The target is a C2 NT-type domain-containing protein from Brassicaceae.

Target sequence: MLLNLRTKSRKDNGVLVEYLISIKELKPWPTSQVPAQCVLLKWEHGKNSSGSFIAVVGNDTIMFNESFRLTLTLDPKGGAENKFQKNLLELHVYDAKKKDKGVKNKLLGSAVVNLADYGVLTNTVPVGAPFTFKKSSRNDNRNGKFVISLNELSVTNTLLYEMECIWFDHNRN

Starting minibinder: MKEMFDELKRRIKDKESRERLDAIIEVFAGGEAEALLEELAKKSDEAIERSLARAAEGIDERKR

In silico complex, binder last:
């Protein structure tokens, strides 16, 4: 119905991005104070995207050197043109040691990365993600940081109405 | 655990990676060794070799 043409003037300027996310390491790590010698890193993005890696705990560092691909849509935030709504990647670190059946691995701590802060990239970008230990009553705020490398594999502009605008202009009806 | 260890050794073609697996398993107690083997077994053969290299780096760092 051609009347709906006016309702299609609404712009959708979201950006579909595929990142290659490289989790390099987590440091400093208080190895002598934490009994875990192997950890399980679980990453989560949204409802249906997740994965995991296992790593050996070093002297004061956990070296993961693992990568994964993540496809996401960066949605514009309000009136600011190059700003995007929050888009969170969660990183959770568990003690990997196997326990009795039915017992879940102990959560050691977590970090969060807001991917919206990075947007569309032309180069590999370093990301430092502060890591917070679960439950320490803490008299010490010495949390480590994930060292992450973020690389853009592809980008597609999601301009729903742009194709219709091009069709109008080109067709000259 | 021993069945999984033997299966992983058959899957690994690279001599250095097999040596890394042996070294890694000798370093860890049974519960940690079992966790490592289970996670490795879920990976593709190429991913296993990369993971063993990373684990060996962690062990080398601990010896520093």
């Amino acid at each position: 119905m051609l009347l709906n043409l006016r309702t299609k003037s609404r712009k959708d300027n979201g950006v579909l991005v595929e990142y290659l996310i490289s989790i390099k390491e987590l440091k400093p790590w208080p190895t002598s104070q934490v009994p875990a010698q192997c950890v399980l890193l679980k990453w989560e993005h949204g409802k249906n995207s997740s994965g995991s890696f296992i790593a050996v705990v070093g002297n004061d560092t956990i070296m993961f050197n693992e990568s994964f691909r993540l496809t996401l849509t960066l949605d514009p935030k309000g009136g600011a043109e190059n700003k995007f709504q929050k888009n969170l990647l969660e990183l959770h670190v568990y003690d990997a040691k196997k326990k009795d059946k039915g017992v879940k691995n102990k959560l050691l701590g977590s970090a969060v990365v807001n991917l919206a802060d990075y947007g569309v990239l032309t180069n590999t970008v370093p990301v430092g993600a502060p890591f917070t230990f679960k439950k320490s009553s803490r008299n010490d705020n010495r949390n480590g940081k994930f060292v992450i490398s973020l690389n853009e594999l592809s980008v597609t502009n999601t301009l729903l109405y742009e194709m219709e605008c091009i069709w109008f202009d080109h067709n000259r009806n | 655990m021993k069945e999984m260890f033997d299966e992983l050794k058959r899957r690994i073609k690279d001599k250095e990676s097999r040596e890394r697996l042996d070294a890694i398993i000798e370093v860890f107690a049974g519960g940690e060794a079992e966790a490592l083997l289970e996670e490795l077994a879920k990976k593709s053969d190429e991913a296993i070799e990369r993971s063993l290299a990373r684990a060996a780096e962690g062990i080398d760092e601990r010896k520093r």

All structures and binding effects described here are computed, and only experiments could confirm them.

Round 1. Binder Glu39, in helix 3, rests against target Leu40 and Ile54. What happens when Glu39Ile puts a hydrophobic side chain beside them?

Result: Predicted binding is far weaker, and the starting design remains the reference, the best so far. The variant has no reliable bound structure. Despite its nonpolar neighbors, this site may need glutamate's combination of a flexible stem and an acidic tip.

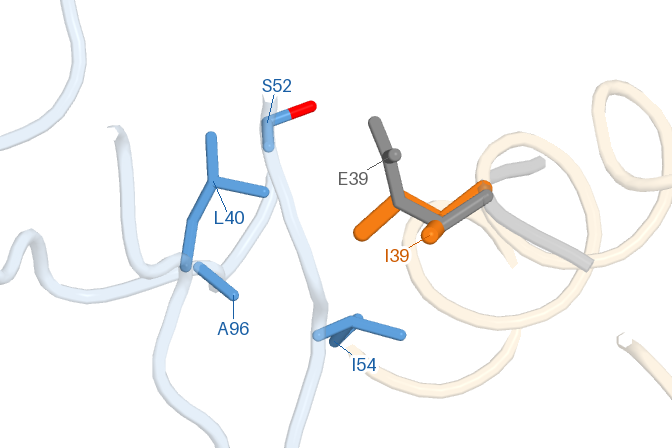
Glu39Ile overlaid on the reference pose near target Leu40, Ser52 and Ile54, with the old side chain gray, the new one orange and target residues blue. Throughout, dashed lines are the polar contacts of just the one model drawn; a bond that most other predictions lack is treated as absent in the text.

Round 2. Binder Glu32, also in helix 3, hydrogen-bonds to the backbone of target Gln37 and lies against Gln37, Cys38 and Lys97. How does Glu32Val fare?

Result: The calculation favors it, and it becomes the reference. Valine gives up the contacts with Gln37 but still touches Cys38 and Lys97. A compact nonpolar group probably covers this spot without the cost of drawing a charge out of water.

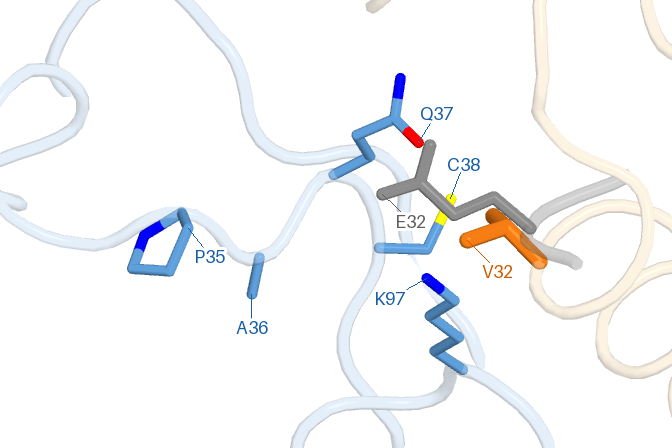
Glu32Val beside target Gln37, Cys38 and Lys97.

Round 3. In helix 4, binder Gly58 only grazes target Val56 and the target's own Gly58. What does Gly58Leu do?

Result: It comes out far behind in the prediction and is dropped. No dependable docking arrangement emerges. Leucine may be too large for the space where this helix approaches the target.

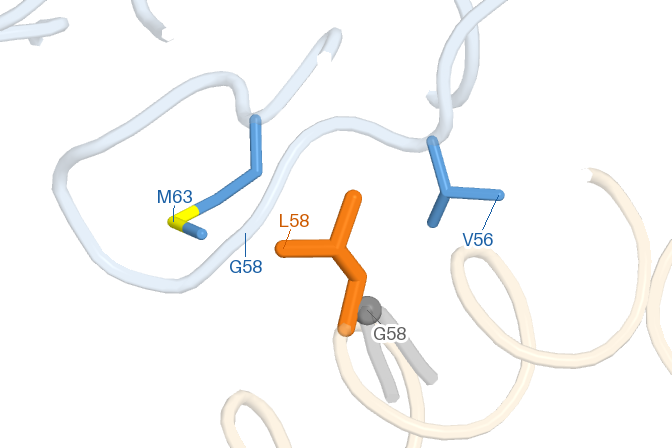
Gly58Leu overlaid on the reference pose, with target Val56, Gly58 and Met63.

Round 4. Binder Ser51, in helix 4, makes only marginal contact with target Glu66 in the reference. What follows from lengthening it with Ser51Gln?

Result: The mutation is predicted to destabilize the complex severely, so serine stays. Glutamine meets target Phe53 and hydrogen-bonds to Glu66 and the Ile54 backbone. Binder Lys43 trades its salt bridge with Glu66 for a bond to the target's Ser52 backbone, while binder Arg50 pairs with Glu66 and Ile59 reaches target Val56. Binder Gly31 and Glu34 both lose hold of target Lys98. The local gains seem to come at the price of a less suitable overall fit.

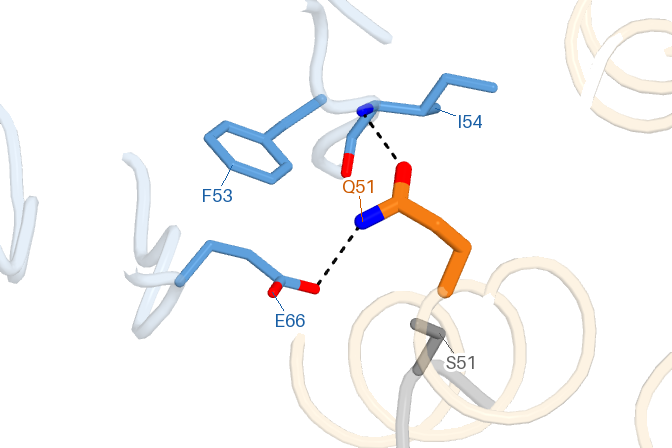
Ser51Gln with target Phe53, Ile54 and Glu66.

Round 5. In the current reference, binder Glu39 hydrogen-bonds to target Ser52 as well as touching Leu40 and Ile54. What if Glu39Arg reverses its charge?

Result: This is strongly disfavored by the calculation, which cannot place the binder with confidence. Glutamate is retained. With both isoleucine and arginine faring poorly, its particular length and ability to accept a hydrogen bond look important.

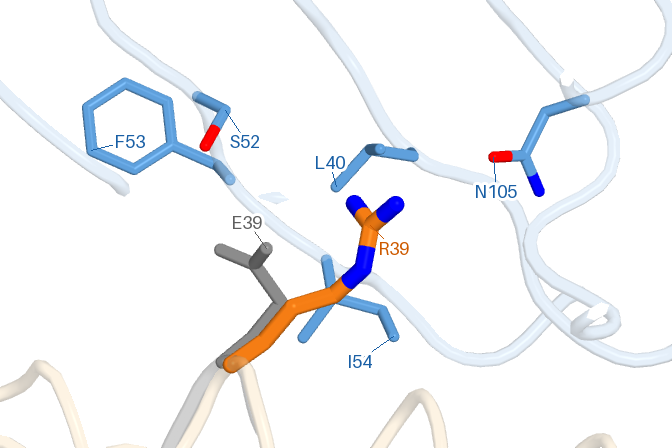
Glu39Arg overlaid on the reference pose, near target Leu40, Ser52 and Ile54.

Round 6. Binder Lys43 sits in a loop and forms a salt bridge with target Glu66. What is the effect of trimming it with Lys43Ala?

Result: Predicted binding is much weaker, with no well-defined complex, and the reference stands. Alanine has neither the reach nor the charge to pair with Glu66, which suggests that the bridge helps to position the binder.

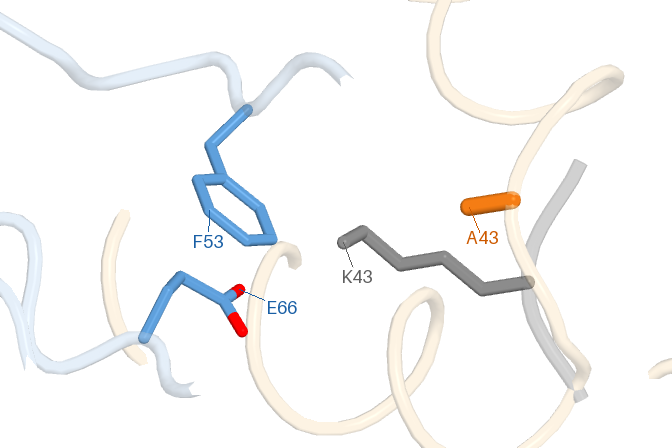
Lys43Ala with target Phe53 and Glu66.

Round 7. Lys43Met gives the same binder position a long, uncharged side chain. How does that compare with the lysine that pairs with target Glu66?

Result: Methionine also comes out far behind in the prediction, again without a trustworthy placement, and lysine stays. Because methionine roughly preserves lysine's shape, the positive charge is probably what matters.

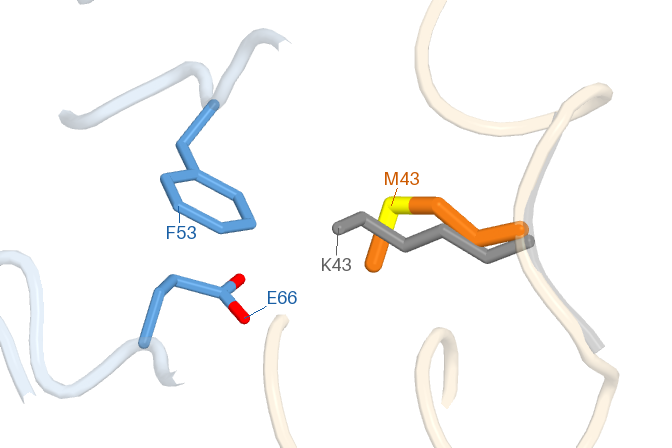
Lys43Met overlaid on the reference pose, beside target Phe53 and Glu66.

Round 8. Binder Glu38, in helix 3, makes a salt bridge with target Lys98. What does an aromatic ring do here, in Glu38Tyr?

Result: It is predicted to weaken binding greatly and is not kept. Tyrosine finds no lasting partner on the target, and binder Glu34 also loses contact with Lys98. A new hydrogen bond from binder Glu61 to the target's Asn59 backbone apparently cannot make up for the missing charge pair.

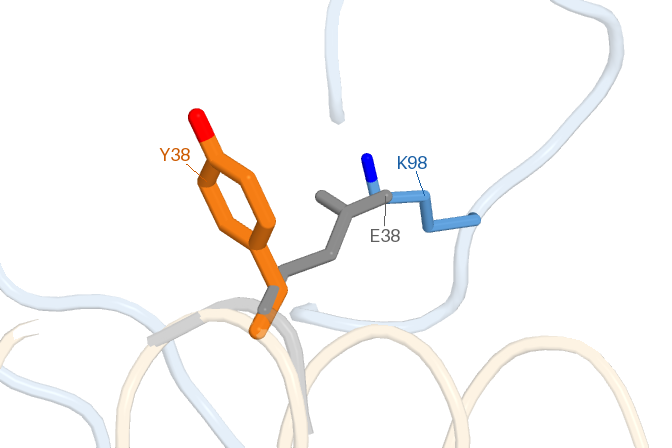
Glu38Tyr and target Lys98.

Round 9. Binder Leu36, in helix 3, leans on Ile54 in a target strand. How does the smaller, more polar side chain of Leu36Thr perform?

Result: The calculation heavily disfavors it and yields no convincing bound arrangement, so leucine remains. Threonine is probably too short to cover Ile54, and its branching close to the backbone is less suited to a helix.

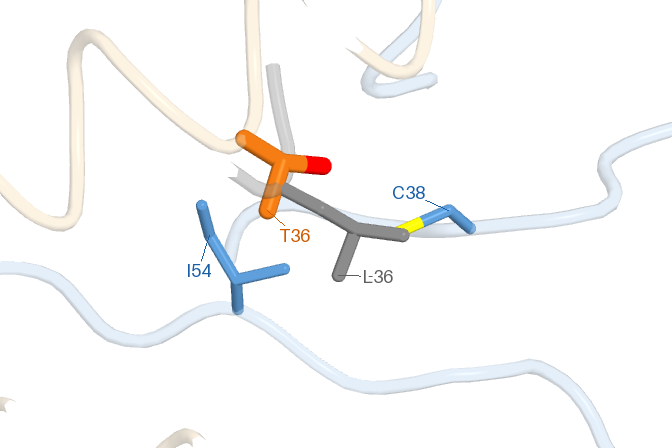
Leu36Thr with target Cys38 and Ile54.

Round 10. Binder Gly31, early in helix 3, shares a backbone-to-backbone hydrogen bond with target Lys98. What happens with Gly31Tyr?

Result: Predicted binding becomes far weaker, and the mutation is discarded. The binder's position is too uncertain to assign contacts. A bulky, rigid ring may be hard to accommodate where the two backbones come so close.

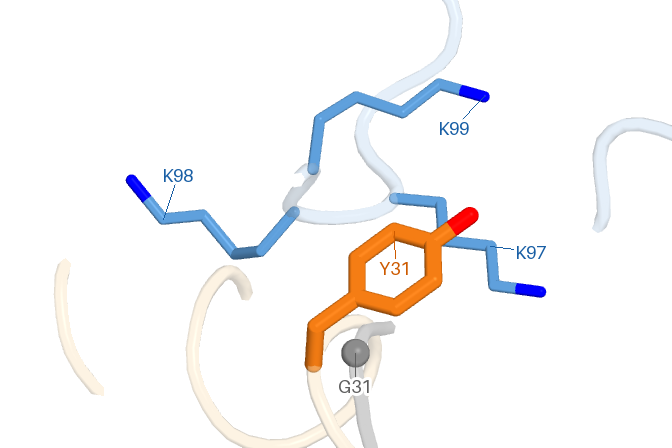
Gly31Tyr overlaid on the reference pose, by target Lys97, Lys98 and Lys99.

Round 11. Binder Gly58 still just brushes target Val56 and Gly58. What does adding a methyl group with Gly58Ala do?

Result: It is predicted to stabilize the complex and joins Glu32Val in the reference. Alanine settles against Val56, although binder Arg62 stops touching target Val57. The methyl probably fills a gap too small for leucine, and alanine also supports a helix better than glycine does.

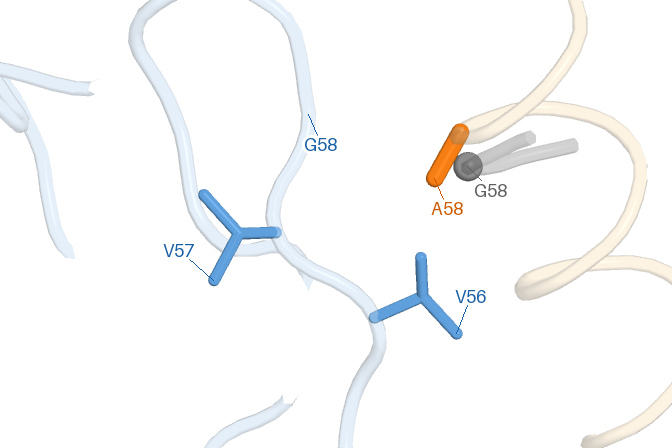
Gly58Ala with target Val56, Val57 and Gly58.

Round 12. One turn earlier in helix 4, binder Ala55 also contacts target Val56. How does Ala55Val compare?

Result: Valine comes out behind in the prediction, leaving the reference unchanged. It still touches Val56, but other contacts shift. Binder Val32 gains target Gln37, binder Phe28 loses target Cys38, and binder Arg54 moves its packing from target Phe64 to Glu66. Branching next to the backbone may strain the helix or nudge it aside.

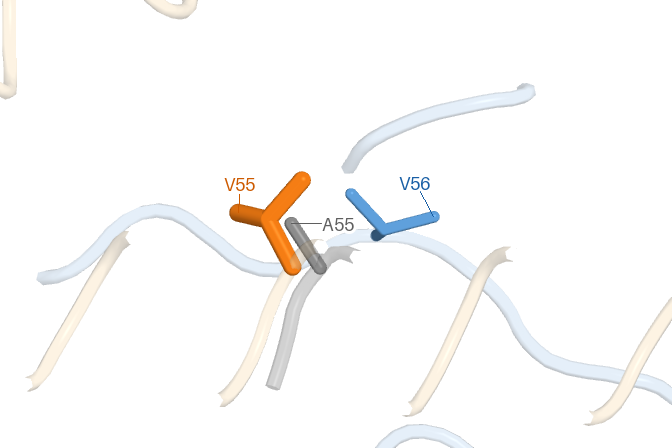
Ala55Val next to target Val56.

Round 13. Binder Phe28, in the loop before helix 3, covers target Gln37, Cys38 and Val56. What comes of Phe28Asn?

Result: The mutation is predicted to weaken binding and is set aside. Asparagine only skims Gln37 and Cys38, and target Lys98 loses both its backbone bond to binder Gly31 and its salt bridge to binder Glu38. A short polar group likely leaves this patch uncovered and loosens the adjoining helix.

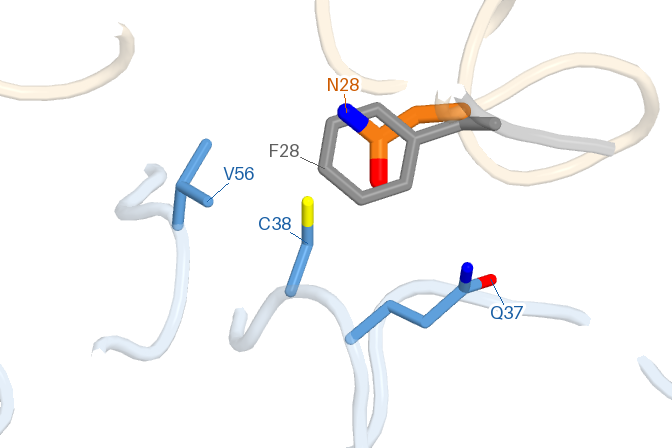
Phe28Asn with target Gln37, Cys38 and Val56.

Round 14. Phe28Met replaces the same binder ring, lying on target Gln37, Cys38 and Val56, with a flexible nonpolar chain. Which way does the prediction move?

Result: Predicted binding is stronger, and the reference becomes Phe28Met/Glu32Val/Gly58Ala. Methionine keeps the ring's partners. The backbones of binder Val27 and Ala29 now hydrogen-bond to Gln37, and binder Val32 touches it too, while binder Arg62 loses a bond to the target's Val57 backbone. Methionine's flexibility may let the loop close around Gln37 while preserving the hydrophobic cover.

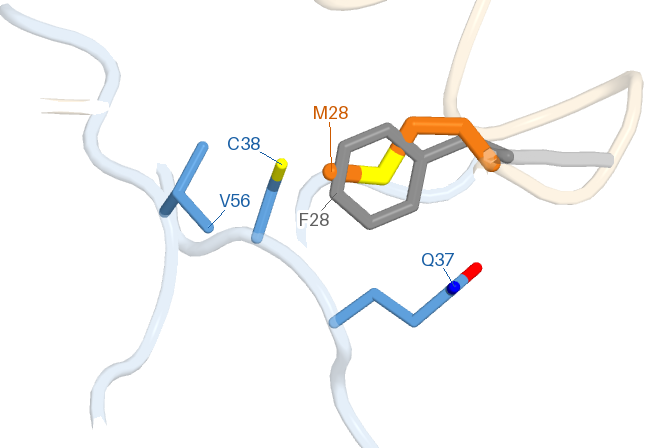
Phe28Met with target Gln37, Cys38 and Val56.

Round 15. Binder Gly31 meets target Lys98 through a hydrogen bond between their backbones. What does Gly31Gln change?

Result: Predicted binding is about the same, so the reference keeps glycine. Glutamine preserves the backbone bond and lies along target Lys97 and Lys98. The position evidently tolerates a flexible side chain, though the cost of ordering it may cancel the added contact.

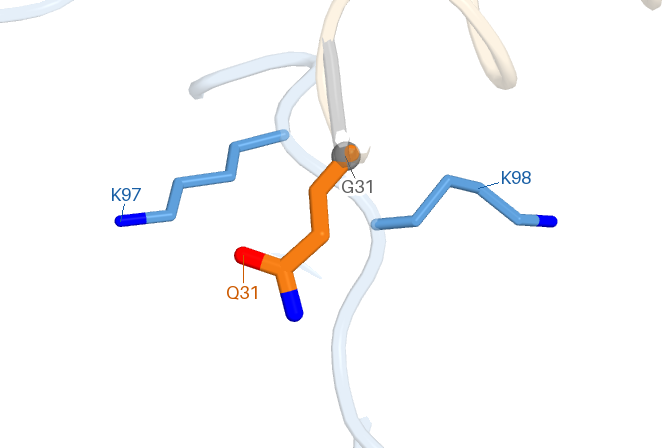
Gly31Gln beside target Lys97 and Lys98.

Round 16. Binder Ala55 sits against target Val56. What happens when Ala55Asp introduces a negative charge there?

Result: Aspartate comes out ahead in the prediction and is added to the reference. It stays against Val56 and hydrogen-bonds to that residue's backbone. Its binder neighbor Arg54 gains bonds to the backbones of target Ile54 and Met63, and contact with the target's Ala55. Even a hydrophobic residue offers polar backbone groups, and reaching them probably gives aspartate an advantage that valine lacks.

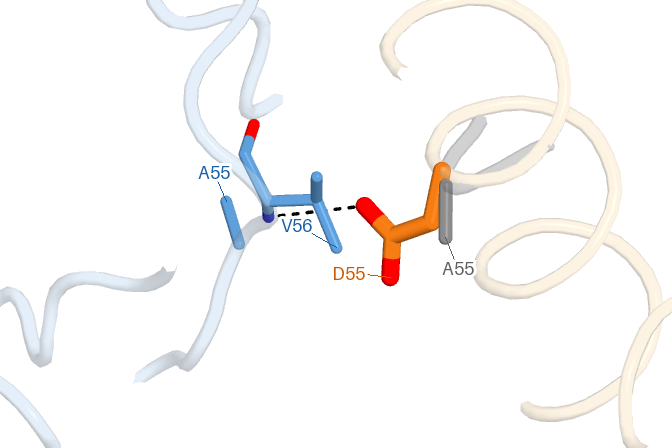
Ala55Asp on the binder, with the target's Ala55 and Val56.

Round 17. Binder Ala58 rests on target Val56. With the surrounding mutations now in place, how does Ala58Leu fare?

Result: It is strongly disfavored by the calculation, and alanine stays. Leucine touches target Val56, Gly58 and Met63, and binder Arg62 regains its bond to the target's Val57 backbone. These added contacts do not explain the outcome, but together with round 3 it suggests that leucine is too bulky here.

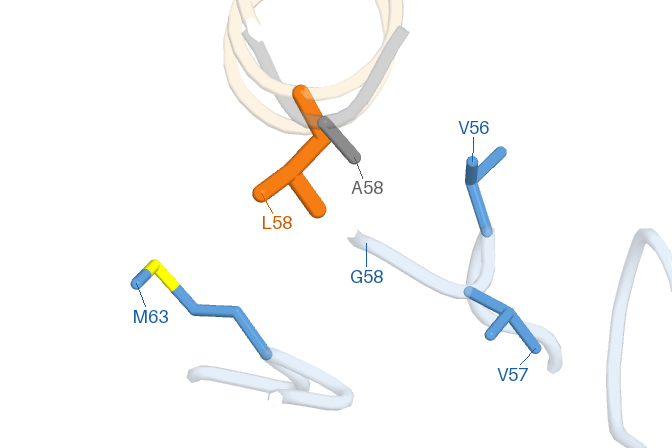
Ala58Leu with target Val56, Val57, Gly58 and Met63.

The best design overall is Phe28Met/Glu32Val/Ala55Asp/Gly58Ala. Its predicted binding is far stronger than that of the starting design, and its interface is modelled with confidence.

Final sequence: MKEMFDELKRRIKDKESRERLDAIIEVMAGGVAEALLEELAKKSDEAIERSLARDAEAIDERKR

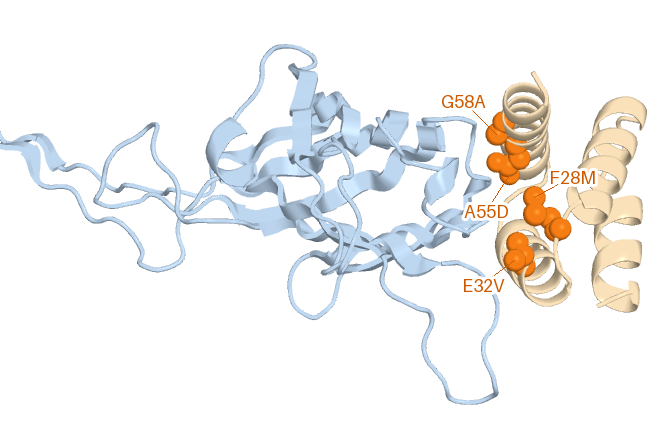
The whole final complex, with the target pale blue, the binder pale orange and the side chains that differ from the start as orange spheres.

For this target, the predictions favor a closely fitted nonpolar contact area flanked by specific charged groups. Binder position 28 does best with a sizable, flexible hydrophobic residue, methionine, over target Gln37, Cys38 and Val56, with the neighboring binder backbone bonding to Gln37. A compact valine suits binder position 32 against target Cys38 and Lys97, and leucine suits position 36 against target Ile54. Around target Val56, the preferred binder residues are a small alanine at 58 and an aspartate at 55 that bonds to the target's backbone, as the adjacent binder Arg54 also does.

The predictions also favor keeping binder Glu38 paired with target Lys98, binder Lys43 with target Glu66, and binder Glu39 with target Ser52, Leu40 and Ile54. They disfavor removing or reversing these charges, and they go against short polar residues at binder positions 28 and 36, tyrosine at 31, glutamine in place of serine at 51, valine at 55 and leucine at 58. Extra bulk is best avoided where the fit is already close, since added contacts alone do not ensure stronger predicted binding.